The target is ribosome-associated translation inhibitor RaiA from Sinomicrobium: MKTDVHFVKLNTSKRIEDLTVKKIDTLTKKFDWVIKADVFFKQDPSSDGKGKICEIHLSVPGPEIFASSDKTSFEASLAETLDSIRKQLNKRKQQLNPR

The starting nanobody, numbered sequentially along its chain: EVQLVESGGGLVQPGGSLRLSCAASGRTDSLRAVAWFRQAPGQEREFVAGIRILKGSPLYADSVRGRFTNSRDNSKNTLYLQMNSLRAEDTAVYYCAAVREYSSDTFKSPEGWDYWGQGTLVTVSS

The two are predicted to dock like this:
């Protein structure tokens, strides 16, 4: 499974990229039908300290699974986005292999 | 903080075409997805088409795929819906919507969207 990490108009961060790949690999261990992950990090100006955006799009059997979060740090946005992705992966797994 | 204004609705015969526009203003740099929904009399608001801004590719409801084209002008804060081969069942008020955070679970649900325009009426009648 391949993970592409994009920093949109933003200096790249090896630390965030490595963290992202590791967390996605861990999350998708039990979903061997996930084909690809595309991750976007973007920073927007914000007066309330938000604007650290993480988006994840997964190529999977059936409709694409995706989520986006806009929080005060990239780590927080990554975590919330992955939580959404996990819930959606579990739901898709039930649909593909109903018990 | 975000305002959406739709235009381009009207009366058209079956088989005709219309182009809807949605102008966005305010704090638009924070928007991550934009969409069109529609509501026919007596029906729930339903998803028509949407664009994930960073991903760029549009998503369509099955009922409009191949007939409608959803696009966004990157240099303007304007969302377009080109509607071709219109049918009577396309009659509805069309709403522009926008959101800062989204997921595939909520992308096609009205509850997943934060900002809404006032709507523009499209009537398809012979």
């Amino acid at each position: 499974m391949k993970t592409d990490v994009h920093f949109v108009k933003l200096n790249t961060s090896k630390r965030i990229e490595d963290l992202t790949v590791k967390k996605i690999d861990t999350l998708t261990k039990k979903f061997d039908w996930v084909i690809k992950a595309d991750v976007f990090f973007k920073q927007d100006p914000s007066s309330d300290g938000k604007g650290k955006i993480c988006e994840i799009h997964l190529s999977v059997p059936g409709p694409e699974i995706f989520a986006s979060s806009d929080k005060t740090s990239f780590e927080a946005s990554l975590a919330e986005t992955l939580d959404s992705i996990r819930k959606q992966l579990n739901k898709r797994k039930q649909q593909l292999n109903p018990r | 903080e975000v305002q959406l204004v739709e235009s381009g609705g009207g009366l058209v015969q079956p088989g005709g075409s219309l182009r809807l526009s949605c102008a966005a203003s305010g704090r638009t740099d924070s928007l991550r997805a934009v969409a069109w929904f529609r509501q026919a009399p007596g029906q729930e608001r339903e998803f028509v088409a949407g664009i994930r801004i960073l991903k760029g590719s549009p998503l369509y409801a099955d009922s409009v795929r191949g007939r409608f084209t959803n696009s966004r002008d990157n240099s303007k804060n304007t969302l377009y819906l080109q509607m071709n081969s219109l049918r009577a069942e396309d009659t509805a008020v069309y709403y522009c919507a926008a959101v800062r955070e989204y997921s595939s679970d909520t992308f096609k649900s009205p509850e997943g969207w934060d900002y809404w325009g006032q709507g523009t009426l499209v009537t398809v009648s012979s």

All structures here are computed rather than measured, so read every effect on binding as a prediction.

Step 1. Should we expect L54Y, in the binder's CDR2, to leave binding intact or change it?

Result: Predicted binding changes, much for the worse. L54 nestles against target V8, F40, K42 and E55. Tyrosine adds a hydrogen bond to K42 but loses the other neighbours, suggesting that its ring fits this patch poorly. The starting design remains the template, the best design so far and the one that receives the next edit.

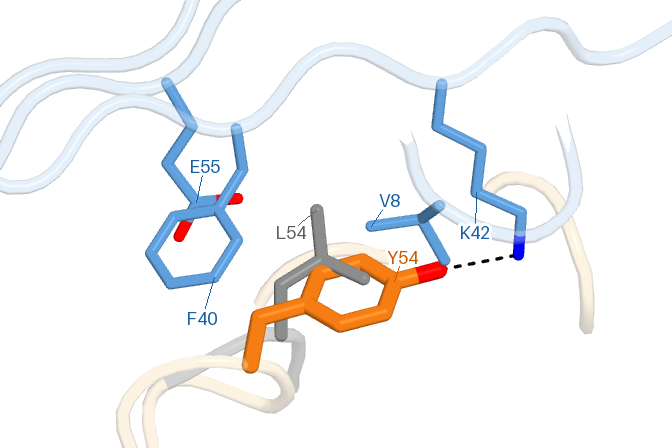
L54Y beside target V8, F40, K42 and E55, with the old side chain gray, the new one orange and target residues blue. The close-ups each come from a single predicted structure, whose polar contacts are dashed; the discussion ignores those that don't recur across predictions.

Step 2. What does R32K, in CDR1, do to binding?

Result: It enhances predicted binding. R32 touches target I53 but sits near the like charge of target K42. Lysine keeps the I53 contact and forms a salt bridge with target D44, so the positive charge seems better placed. R32K joins the template.

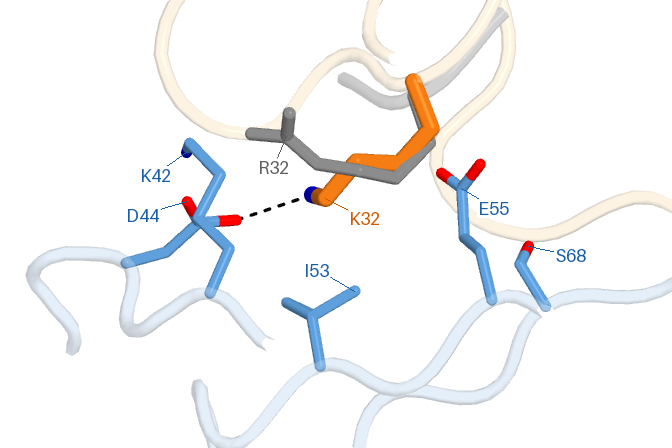
R32K near target K42, D44 and I53.

Step 3. How does the CDR2 variant R52F fare against the template?

Result: It fares far worse in the prediction. Both side chains lie against target H57 and F66, but phenylalanine cannot make arginine's hydrogen bond to H57 or its salt bridge with target E64. Nearby, binder K55 gains contact with target F40, while the salt bridges from binder K32 and K55 disappear. Nonpolar contact alone appears insufficient here, and R52 stays.

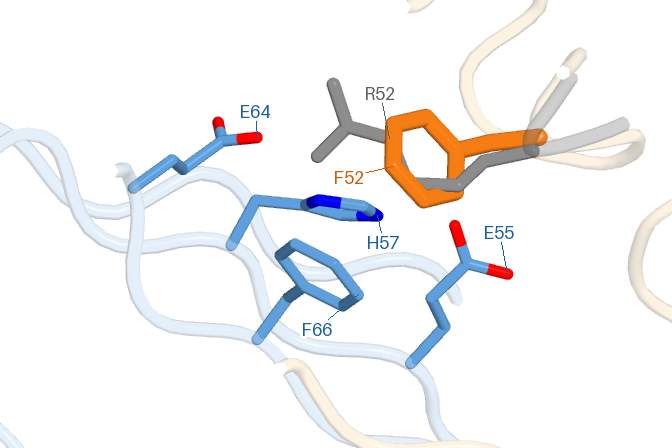
R52F with target H57, E64 and F66.

Step 4. How does predicted affinity respond to Y102F, in CDR3?

Result: It rises. Removing the hydroxyl costs a hydrogen bond to target E55, yet the ring still rests against target E55, H57, F66 and S68, and the backbone still bonds to S68. The contacts do not explain the gain, though the hydroxyl may cost more to strip of water than its bond repays. Y102F is carried forward.

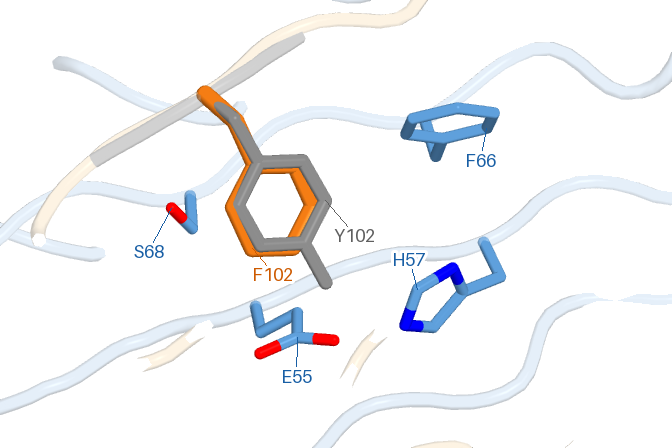
Y102F among target E55, H57, F66 and S68.

Step 5. Would swapping the template for the CDR3 variant S103E improve our binder?

Result: No, it is predicted to be a lateral change. Glutamate keeps serine's contact with target A67 and adds a hydrogen bond to target S84. Binder E101 also gains a salt bridge with target K71, and the backbone of binder D105 bonds to target Q88. These exchanges with polar partners may do little more than replace bonds to water. The template keeps S103.

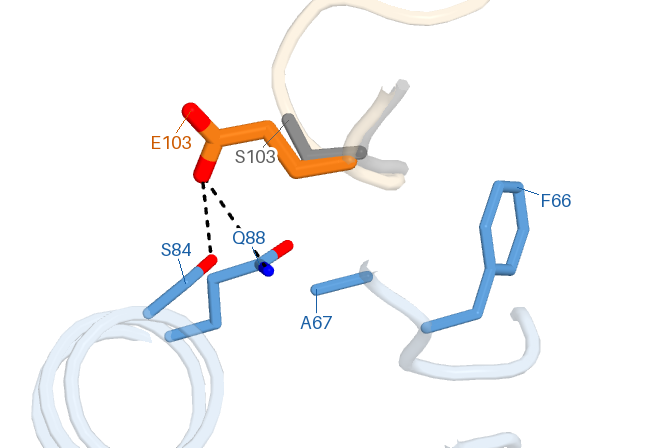
S103E near target A67, S84 and Q88.

Step 6. Should we expect S104A, also in CDR3, to preserve binding or alter it?

Result: Predicted binding stays about the same. S104 touches target I65 and F66, pairs backbone to backbone with F66, and makes further hydrogen bonds to the F66 backbone and target Q88. Alanine retains only the backbone pairing and the contact with F66. Elsewhere, binder E101 gains its bridge to target K71 and binder F102 loses a hydrogen bond to target S68. The serine hydroxyl seems dispensable, but without a gain the template is unchanged.

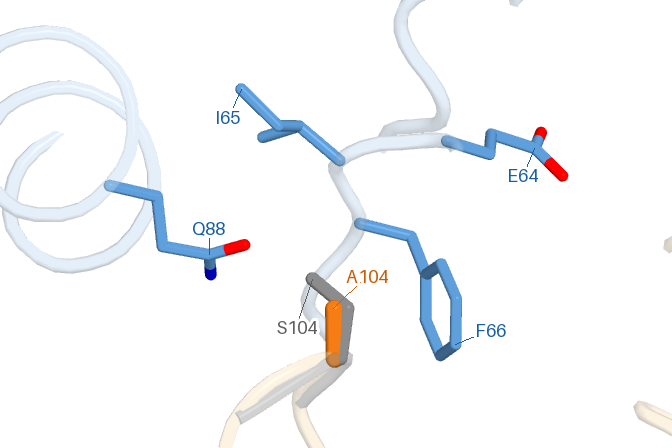
S104A beside target I65, F66 and Q88.

Step 7. What effect does the CDR3 edit D105G have on binding?

Result: It severely impairs predicted binding. D105 leans against target Q88, and the glycine variant cannot be placed reliably on the target. One modest contact hardly explains so large a loss; perhaps aspartate helps hold the loop in a shape that flexible glycine does not. D105 stays.

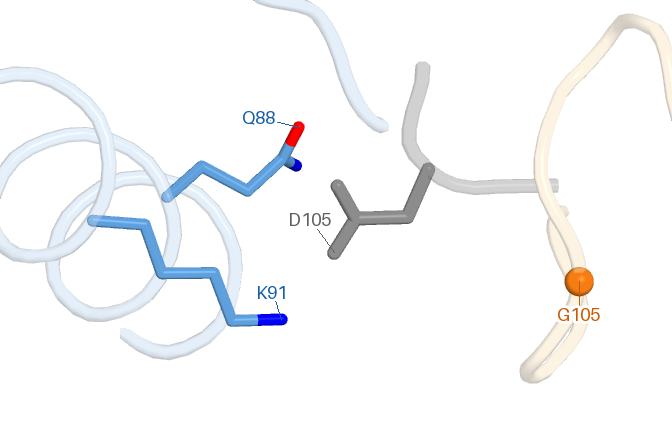
D105G laid onto the earlier design's pose, near target Q88 and K91.

Step 8. How does the CDR2 variant L54I compare with the template?

Result: It is predicted to fare better. Isoleucine gives up target V8 but stays against F40, K42 and E55. Binder K55 switches its salt bridge from target D38 to E64, binder E101 gains one with target K71, and binder F102 loses a hydrogen bond to target S68. Branching closer to the backbone may seat the loop more favorably while preserving a compact, greasy side chain. L54I enters the template.

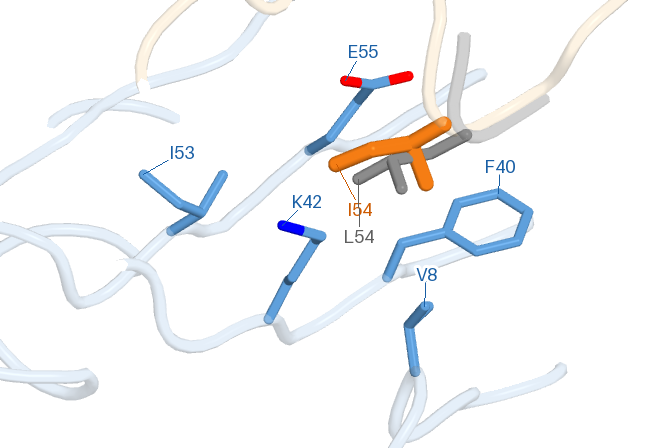
L54I with target V8, F40, K42 and E55.

Step 9. What happens to predicted affinity with I54N at that same position?

Result: It falls steeply. Isoleucine lies against target F40, K42 and E55, whereas asparagine yields no dependable model of the complex. The two are similar in size, so polarity is the likely problem. Together with the tyrosine result, this suggests a patch suited to aliphatic side chains. I54 is retained.

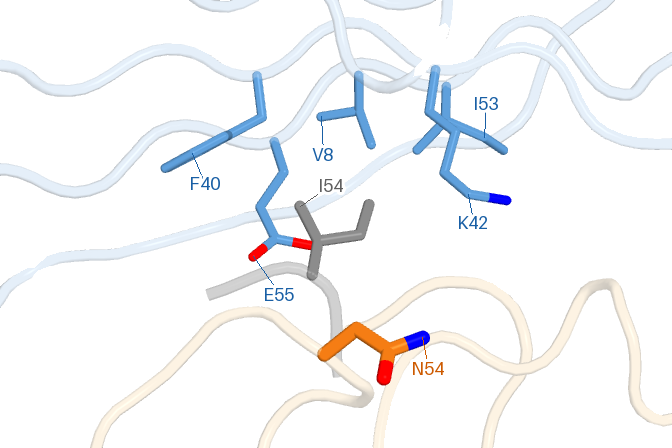
I54N laid onto the earlier design's pose, near target F40, K42 and E55.

Step 10. Would adopting D105H, in CDR3, give us a better binder?

Result: No, it is a large predicted setback. With histidine replacing the aspartate beside target Q88, the binding arrangement becomes uncertain. Histidine and glycine differ greatly in bulk but both lack the carboxylate, which hints that its charge or its influence on the loop matters. The template keeps D105.

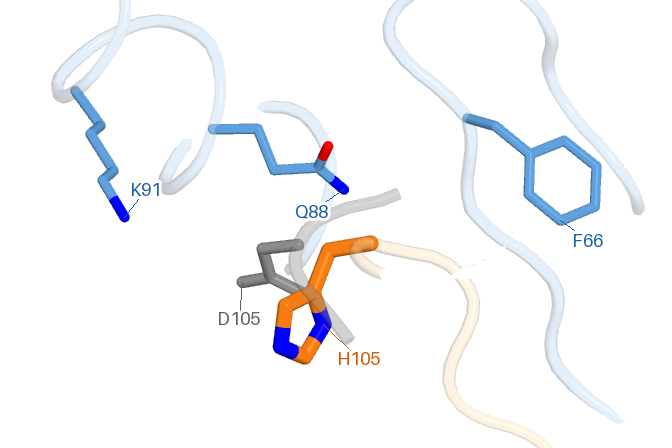
D105H near target F66, Q88 and K91.

Step 11. Should we expect the CDR3 edit S104P to leave binding as it is, or shift it?

Result: Predicted binding shifts sharply for the worse, and no convincing complex emerges. Serine and alanine both pair with the backbone of target F66. Proline has no backbone NH to donate and restricts the chain's shape, either of which could disrupt that pairing. S104 stays.

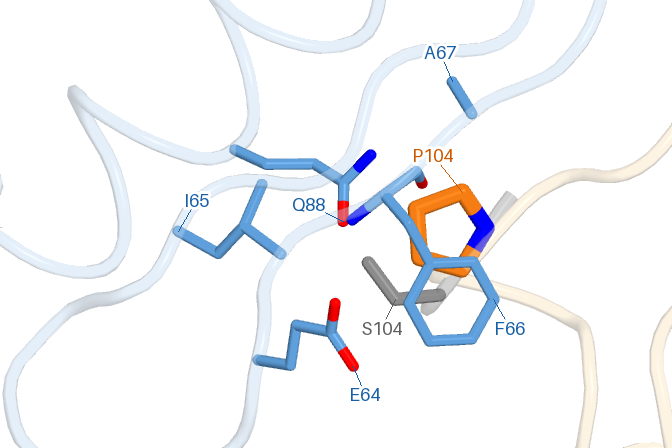
S104P laid onto the earlier design's pose, beside target I65, F66 and Q88.

Step 12. What does F107Y, in CDR3, do to binding?

Result: It greatly impairs predicted binding. Either ring contacts target F66, and the variant even gains a salt bridge between binder K32 and target D70, so the contacts leave the loss unexplained. The added hydroxyl may be poorly accommodated in a nonpolar setting. F107 remains.

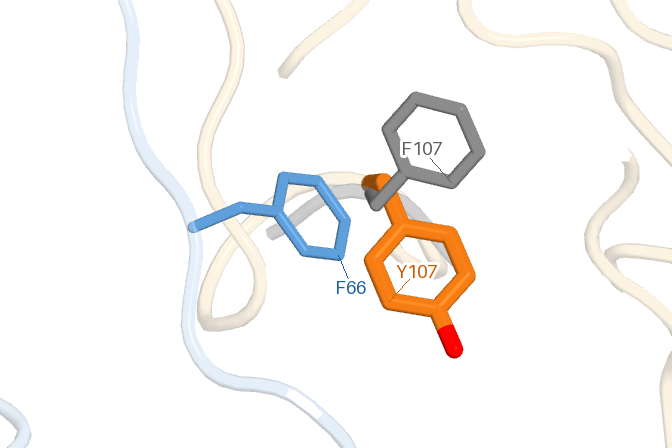
F107Y next to target F66.

Step 13. How does the CDR3 variant S103W fare relative to the template?

Result: The prediction is far worse. Serine touches target A67, while tryptophan leaves the binder without a well-defined position. Since the longer but flexible glutamate is tolerated, the trouble is probably the broad, rigid ring system. The edit is dropped.

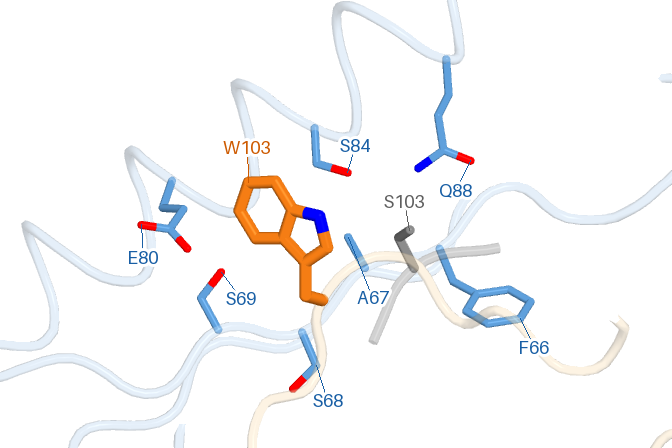
S103W laid onto the earlier design's pose, near target A67, E80, S84 and Q88.

Step 14. Which way does predicted affinity move with S104D, in CDR3?

Result: It drops a long way, with no reliable placement of the binder. Serine fits close to target I65 and F66 and bonds to the F66 backbone. Aspartate brings extra bulk and a negative charge, both plausibly unwelcome against the edge of a strand. The template is unchanged.

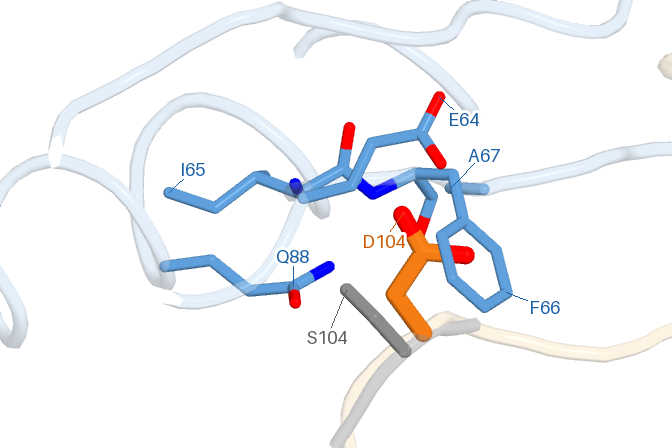
S104D laid onto the earlier design's pose, near target E64, I65, F66 and Q88.

Step 15. Would exchanging the template for the S104E variant be an improvement?

Result: No, the prediction is a major setback. Glutamate holds its charge farther from the backbone than aspartate does, yet again the complex cannot be modelled with confidence. Extra reach apparently offers no escape from the space serine occupies beside target I65, F66 and Q88. Serine stays.

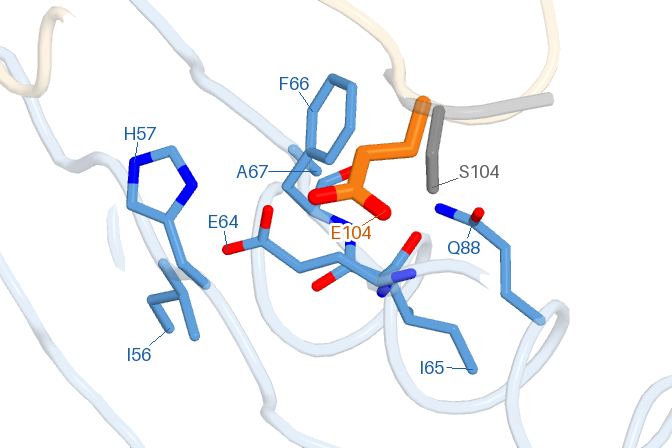
S104E laid onto the earlier design's pose, near target E64, I65, F66 and Q88.

Step 16. Should we expect S104L to maintain binding or change it?

Result: It changes predicted binding, strongly for the worse. Leucine might seem a natural partner for target I65 and F66, which serine touches, but it gives no trustworthy complex. Because leucine is uncharged and small, nonpolar alanine is tolerated, size looks like the main constraint. The edit is not kept.

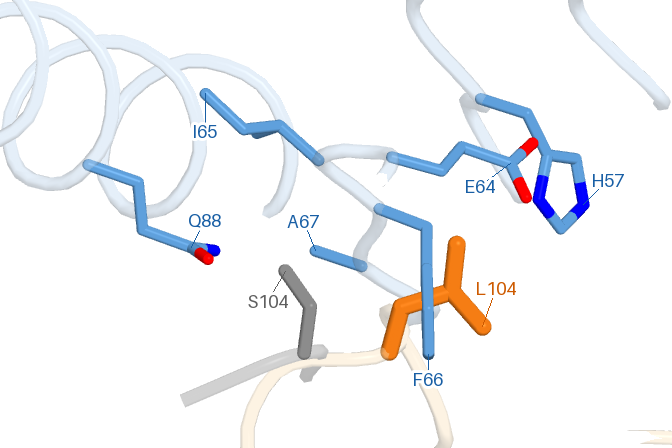
S104L laid onto the earlier design's pose, near target I65, F66 and Q88.

Step 17. What is the effect of S104N on binding?

Result: It badly impairs predicted binding. Asparagine is neutral and could in principle imitate serine's hydrogen bonds to target Q88 and the F66 backbone, but the binder's placement is again uncertain. Every residue larger than serine tried here fares poorly, whatever its polarity, which supports the idea of a tight space. The template retains S104.

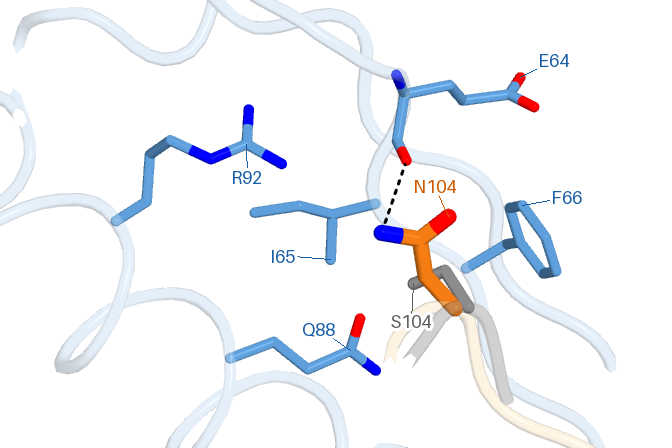
S104N near target I65, F66, Q88 and R92.

The best design overall carries R32K, L54I and Y102F. It is predicted to bind far better than the starting nanobody, and its interface is modelled with confidence.

Its sequence is: EVQLVESGGGLVQPGGSLRLSCAASGRTDSLKAVAWFRQAPGQEREFVAGIRIIKGSPLYADSVRGRFTNSRDNSKNTLYLQMNSLRAEDTAVYYCAAVREFSSDTFKSPEGWDYWGQGTLVTVSS

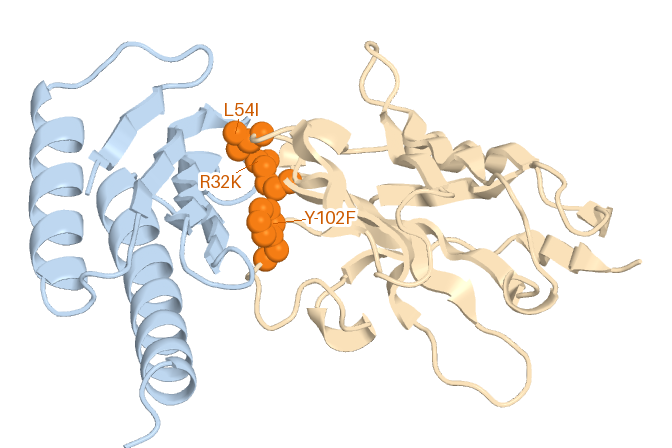
The final complex, with the target pale blue, the binder pale orange and the side chains that differ from the start shown as orange spheres.

For this target, the predictions favor a binder whose CDR3 runs along the strand holding target F66 and S68, pairing with those residues through the backbone of binder positions 104 and 102, respectively. Target F66 is the hub, touched by binder R52, L59, F102, S104 and F107. Phenylalanine is preferred over tyrosine at both 102 and 107. Position 104 needs a very small side chain, serine or alanine. Position 103 accepts serine or glutamate, and 105 does best with aspartate among the residues tried.

In the binder's other loops, the predictions favor an aliphatic residue at 54, preferably isoleucine, against target F40, K42 and E55. They also favor arginine at 52 for target H57 and E64, and lysine at 32 for target D44. Binder K55, R100 and E101 form modelled salt bridges with target E64, D70 and K71, respectively, although no step edits them.

The predictions argue against proline or added bulk at binder position 104, tryptophan at 103, glycine or histidine at 105, tyrosine or asparagine at 54, and phenylalanine at 52. Across these steps, an extra hydrogen bond or salt bridge does not by itself signal stronger predicted binding, and each gain comes from a conservative edit.